# Mutating a nanobody against a PTS EIIA type-4 domain-containing protein

The target was a PTS EIIA type-4 domain-containing protein from Bacilli.

Target sequence: MIAILVGSHGNYAKEALKSAEMVIGEQKNTAYFTLTEMMDLSMTIEAAEVAYQSLDKETGTLILTDIVGGTPTNVATVLKKKGKNISLLAGFNMPLLLEALLNREQELEELVVYLKELFEGTLTEII

Starting nanobody, numbered sequentially along the chain: QVQLVESGGGLVQPGGSLRLSCAASGSVPDLFSMGWYRQAPGEQRESVASMFTSGYAYYADSVKGRFTISRDNAKNTVALQMNSLKPEDTAVYYCHADSRVNFRRLRYWGQGTQVTVSS

All structures and outcomes here were computed, so each verdict describes predicted interface quality and none was checked by experiment.

## 1. F52Y

F52Y added a hydroxyl to an aromatic ring in the binder's CDR2. The parent, at this point the starting nanobody, had no reliable placement on the target, so the partners of F52 were unknown.

The mutant came out about level in the prediction, and the parent was kept. Its position was also uncertain, suggesting that the hydroxyl alone was too little to settle an interface.

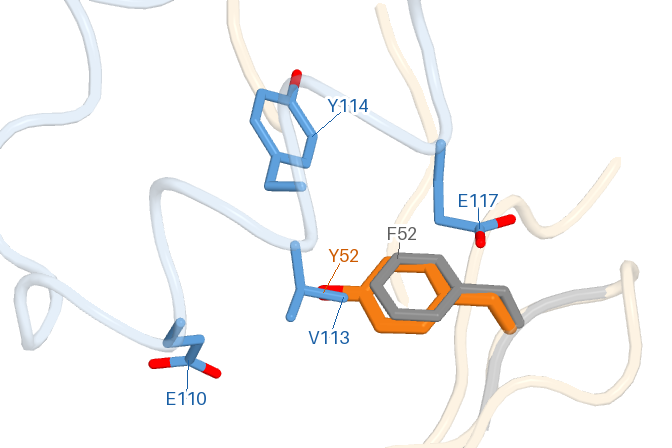
F52Y, with the old side chain in gray, the new one in orange and target residues E110, V113, Y114 and E117 in blue. Throughout, dashed lines are the polar contacts of just the one model drawn; some don't hold up in repeat predictions, and the text doesn't count them.

## 2. R100F and F103W

In CDR3, R100F traded a positive charge for an aromatic ring, and F103W enlarged an existing ring. Neither original residue had assignable contacts.

The pair came out behind the parent in the prediction and was dropped. The extra aromatic surface brought no dependable binding mode, and neither mutation could be blamed separately.

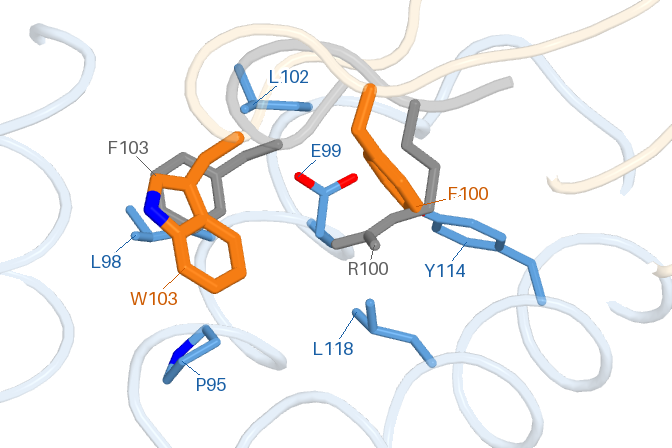
R100F and F103W, with target residues P95, L98, E99, L102, Y114 and L118.

## 3. Y58E and F103T

Y58E put an acid in CDR2, while F103T put a small polar residue in CDR3. What the two original rings touched was unknown.

The prediction placed this mutant behind, and the parent stayed. No trustworthy contacts emerged, although losing two rings may have left less surface to bury.

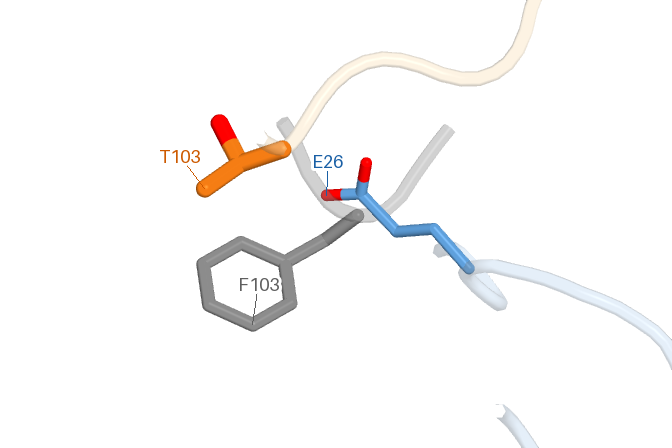
F103T and target residue E26, with the parent laid onto the mutant's pose.

## 4. R100K

R100K kept the positive charge at this CDR3 position but replaced the flat guanidinium group with an amine. The arginine had no established partner.

Lysine came out behind in the prediction and was not retained. The complex remained unresolved, but this single mutation suggested that arginine offered more than charge, perhaps its reach or its several hydrogen-bond donors.

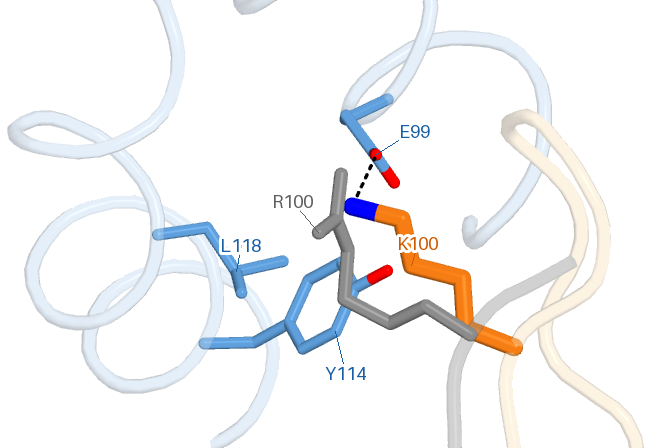
R100K, with target residues E99, Y114 and L118.

## 5. F52R and S99L

F52R replaced a CDR2 ring with a long cationic side chain, and S99L made a small CDR3 residue larger and hydrophobic. Neither site had known contacts.

The mutant trailed the parent in the prediction and was set aside. Its placement was too uncertain to explain why.

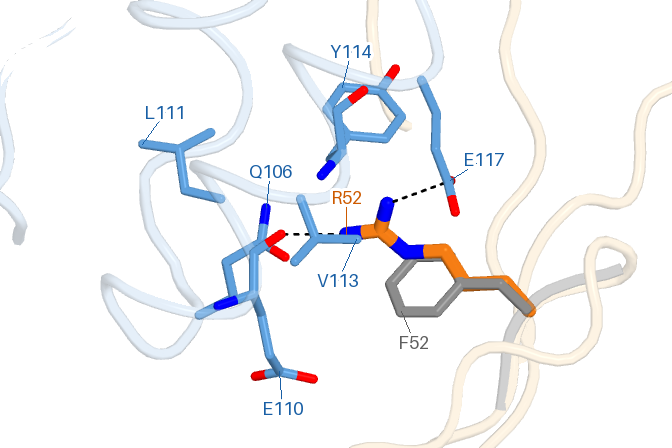
F52R and target residues Q106, E110, L111, V113, Y114 and E117, with the parent laid onto the mutant's pose.

## 6. Y56I and R100F

Y56I introduced a branched aliphatic residue into CDR2, alongside R100F in CDR3. The partners of both original residues were undefined.

This combination fell behind in the prediction and was discarded. It gave no usable contacts. Every mutant lacking R100 had lost ground, which hinted at a role for the arginine, though Y56I could also have contributed.

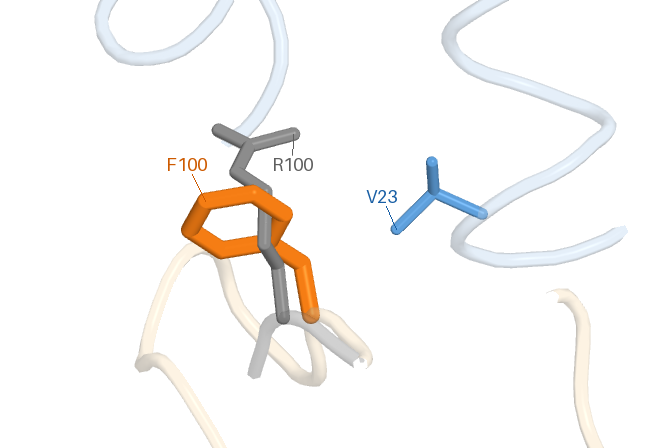
R100F and target residue V23, with the parent laid onto the mutant's pose.

## 7. S50D and R107Y

S50D added a negative charge to CDR2, and R107Y removed a positive one from CDR3. No contacts could be assigned to either original residue.

In the prediction the mutant finished behind, leaving the parent in place. It had no credible docking geometry. A more negative binder may have suited this acidic target poorly, but that was an inference from sequence alone.

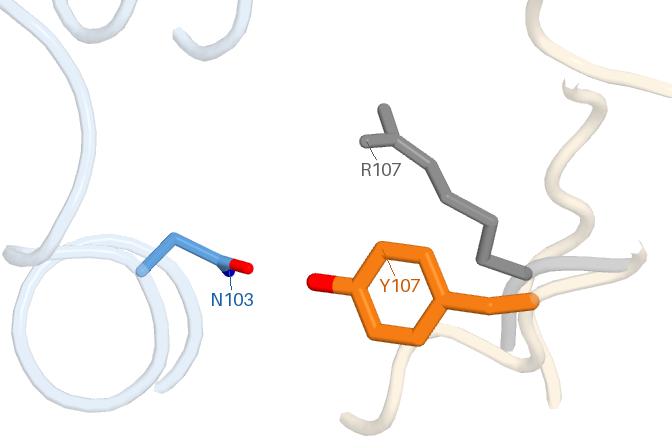
R107Y and target residue N103, with the parent laid onto the mutant's pose.

## 8. F52H and Y56V

Two CDR2 aromatics with unknown partners were changed, F52 to the more polar histidine and Y56 to the smaller valine.

The pair came out behind in the prediction and was not carried forward. With the binder's position still in doubt, no contact accounted for the loss.

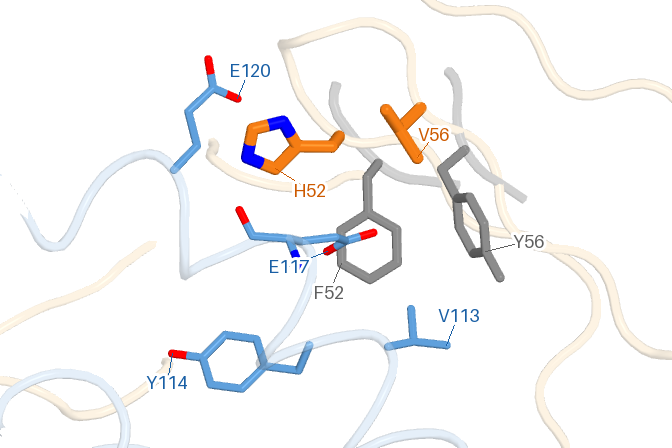
F52H and Y56V, with target residues V113, Y114, E117 and E120.

## 9. Y58W and R105Y

Y58W enlarged a CDR2 ring, and R105Y exchanged a CDR3 charge for a phenol. Neither original side chain had a defined partner.

The prediction put the mutant behind the parent, which was kept. As in mutant 2, more aromatic bulk produced no settled interface, and the cause stayed unclear.

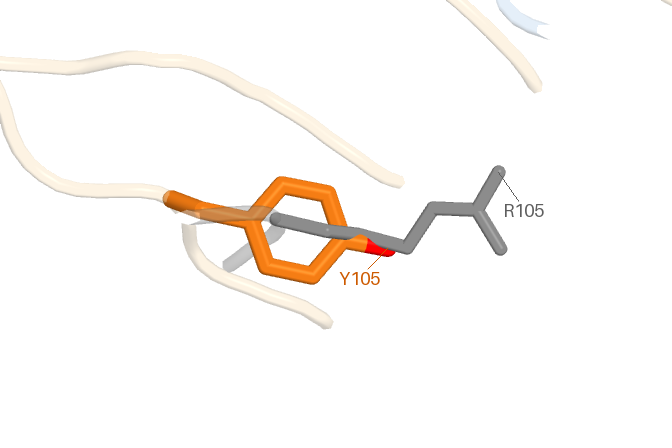
R105Y, with the parent laid onto the mutant's pose and no target residue near enough to draw.

## 10. F52Q and F103D

F52Q placed an amide in CDR2, and F103D placed a carboxylate in CDR3. The contacts of both phenylalanines were undetermined.

This mutant landed behind in the prediction and was dropped. It could not be placed reliably either. Large, small and charged replacements for F103 had all fared poorly, suggesting a preference for phenylalanine, although each had come with a second mutation.

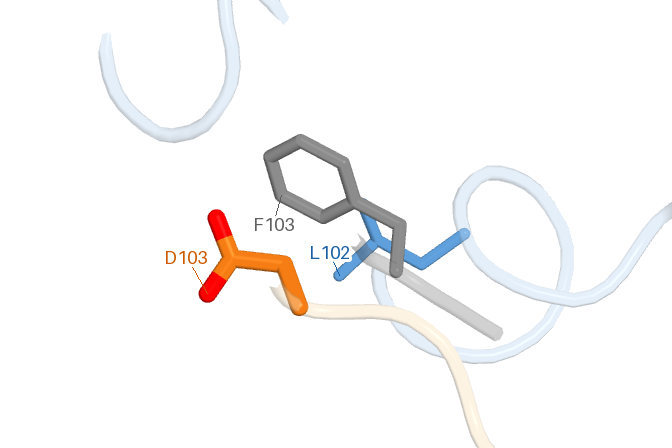
F103D and target residue L102, with the parent laid onto the mutant's pose.

## 11. F52Y and Y56S

F52Y added a hydroxyl to one CDR2 ring, while Y56S cut another back to a small polar side chain. Neither original residue had assignable contacts.

The mutant came out ahead in the prediction and became the parent. It took up a defined position, with Y52 resting against V113, Y114 and E117 on a target helix. Binder S56 also lay against target E117 and formed a hydrogen bond to it.

A ring covering the helix surface beside a short donor for the glutamate made a plausible fit. Because F52Y alone had changed little, the gain probably came from Y56S or from the combination.

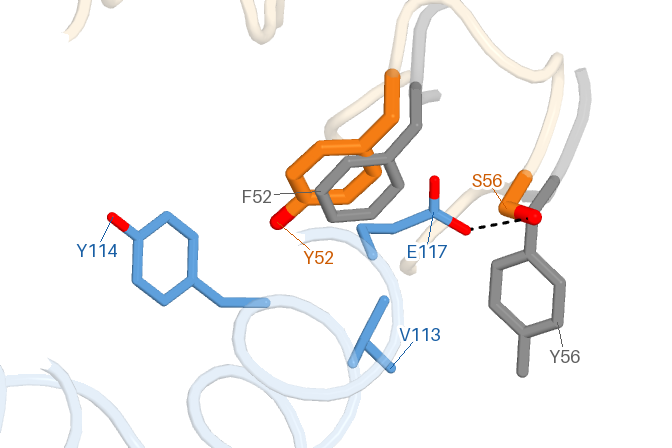
F52Y and Y56S, with target residues V113, Y114 and E117.

## 12. S33T and N102L

S33T added a methyl group to a CDR1 residue that had no consistent target contact. N102L replaced a CDR3 amide, which only grazed target E99, with a hydrophobic side chain.

The prediction moved this mutant ahead, and both mutations were carried forward. Binder T33 brushed target Y114, while binder L102 remained at the fringe of target E99. Elsewhere, binder S50 gained a hydrogen bond to target E110.

Such light contacts at the mutated sites suggested an indirect benefit, perhaps a small change in how the loops sat. The two contributions could not be separated.

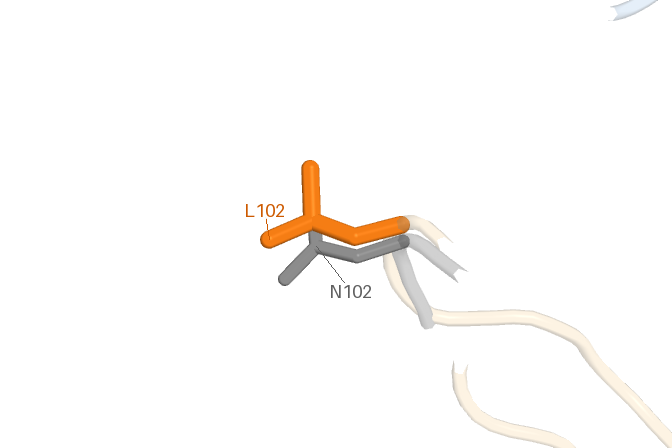
N102L, with no target residue near enough to draw.

## 13. Y52H and R107S

Y52H altered the CDR2 ring that lay against target V113, Y114 and E117. R107S shortened a CDR3 residue that skimmed target N103 and Q106.

The mutant came out far behind in the prediction and was rejected. The binder no longer had a reliable position at all. Histidine, smaller and more polar than tyrosine, may have covered the helix poorly, in keeping with mutant 8. Losing R107 could also have mattered.

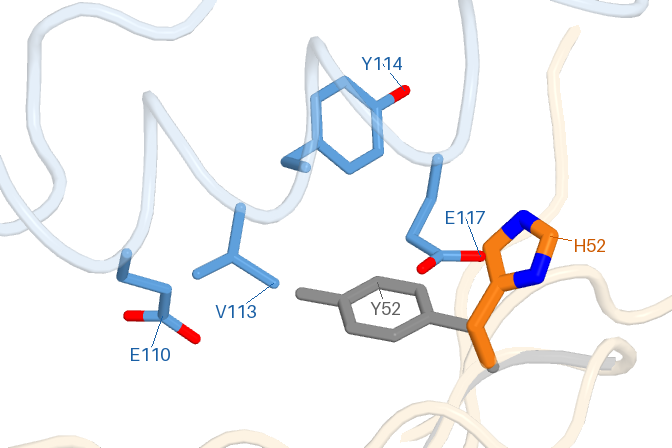
Y52H and target residues E110, V113, Y114 and E117, with the mutant laid onto the parent's pose.

## 14. P29S

P29S replaced a CDR1 proline that made no lasting contact with the target.

Serine fell behind in the prediction, so proline stayed. The new residue found no regular partner either, and contacts did not explain the result. Proline restricts the backbone and may have helped hold CDR1 in shape.

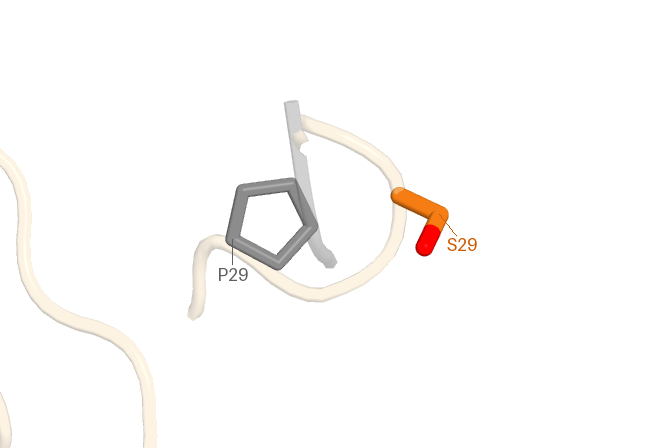
P29S, with the parent laid onto the mutant's pose and no target residue near enough to draw.

## 15. Y52F and S56Y

Y52F and S56Y restored the starting CDR2. In the parent, Y52 touched target V113, Y114 and E117, and S56 hydrogen-bonded to that same glutamate.

The prediction left the two designs about even, and the parent was retained. F52 kept the same partners, while Y56 leaned on target V113 and E117 without the hydrogen bond. Binder S50 lost its bond to target E110, and binder Y58 lost its contact with target V113.

Packing by Y56 may have offset those losses. With T33 and L102 present in the binder, the mutations from mutant 11 were evidently no longer essential.

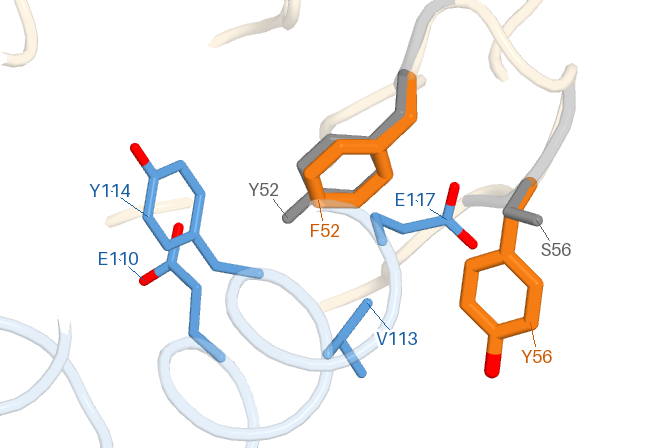
Y52F and S56Y, with target residues E110, V113, Y114 and E117.

## 16. T33I and R104Y

T33I made the CDR1 residue that brushed target Y114 larger and nonpolar. R104Y replaced a CDR3 arginine in glancing contact with target V23, I24, E99 and L102.

The pair finished behind in the prediction and was dropped. I33 packed against target Y114 and Y104 against target L102. However, binder F32 lost its contacts with target E117 and L118, and the bond from binder S50 to target E110 disappeared. Closer packing at the mutated sites may have displaced more useful interactions.

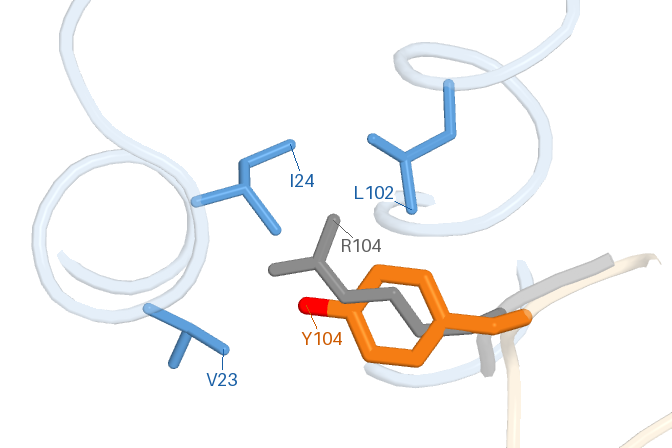
R104Y, with target residues V23, I24 and L102.

## 17. R105K and R107Q

Two CDR3 arginines were changed, R105 to lysine and R107 to glutamine. R105 had hydrogen-bonded to target N103 and lain against target Y114, while R107 had just reached target N103 and Q106.

The mutant came out behind in the prediction, and both arginines stayed. K105 preserved both interactions, whereas Q107 had no persistent partner. Lysine may have offered the target's ring less surface, or the lost charge at 107 may have mattered near an acidic target. The pairing left both explanations open.

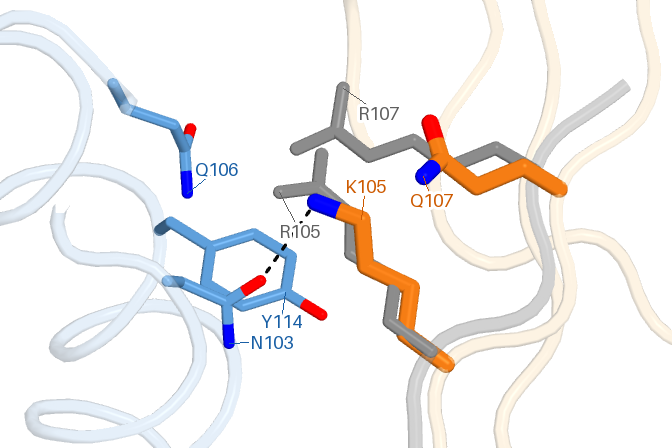
R105K and R107Q, with target residues N103, Q106 and Y114.

## 18. T53K

T53K put a long, positively charged side chain into CDR2, where threonine had no regular contact with the target.

This mutant came out ahead in the prediction and became the parent. K53 had no steady partner either, so direct contacts did not explain the gain. Longer-range attraction to the target's glutamates was one possibility.

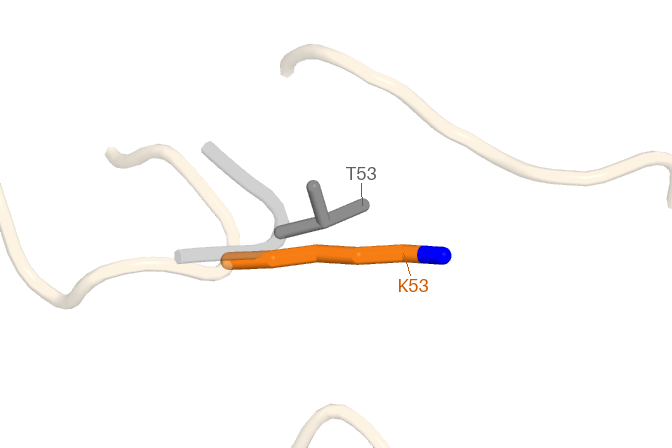
T53K, with no target residue near enough to draw.

## The resulting design and the target's preferences

Mutant 18 was the best design overall, carrying S33T, F52Y, T53K, Y56S and N102L. It came out far ahead of the starting nanobody in the prediction, with moderate confidence in its modelled interface.

Final sequence: QVQLVESGGGLVQPGGSLRLSCAASGSVPDLFTMGWYRQAPGEQRESVASMYKSGSAYYADSVKGRFTISRDNAKNTVALQMNSLKPEDTAVYYCHADSRVLFRRLRYWGQGTQVTVSS

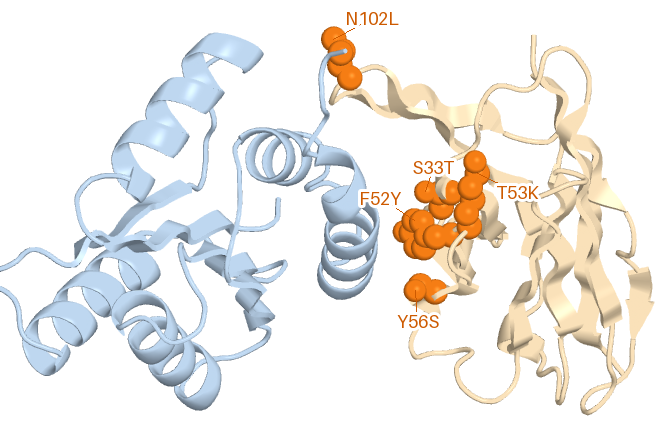
The whole final complex, with the target in pale blue, the binder in pale orange and side chains that differ from the start as orange spheres.

The predictions favored aromatic residues along the target helix spanning E109 to L118. Binder F32 covered target Y114, E117 and L118, binder Y52 covered V113, Y114 and E117, and binder Y58 covered E109, E110 and V113. Tyrosine or phenylalanine served at position 52, while mutants with histidine, glutamine or arginine there fell behind.

Small hydroxyl side chains complemented the acids on that helix. Binder S47 in the framework and S50 hydrogen-bonded to target E110, and binder S54 and S56 to target E117, although position 56 also accommodated tyrosine. Framework K64 formed a salt bridge with target E109, while framework D61 sat near the same acid, a possible repulsion that went untested.

In CDR3, the predictions favored a phenylalanine with arginines on either side. Binder F103 lay on a largely hydrophobic patch of target V23, I24, L98, E99 and L102. Binder R100 formed a salt bridge with target E99 and touched L118, while binder R105 hydrogen-bonded to target N103 and Q106 and rested on Y114.

The clearest changes to avoid were R100K and P29S, each tested alone. Paired mutations argued more tentatively against replacing Y58, F103, R105 or R107, introducing acids, or combining I33 with Y104. Overall, the predictions favored a binder that kept its aromatic contacts and CDR3 arginines, offered small hydrogen-bond donors to the target's glutamates, and carried a lysine at position 53.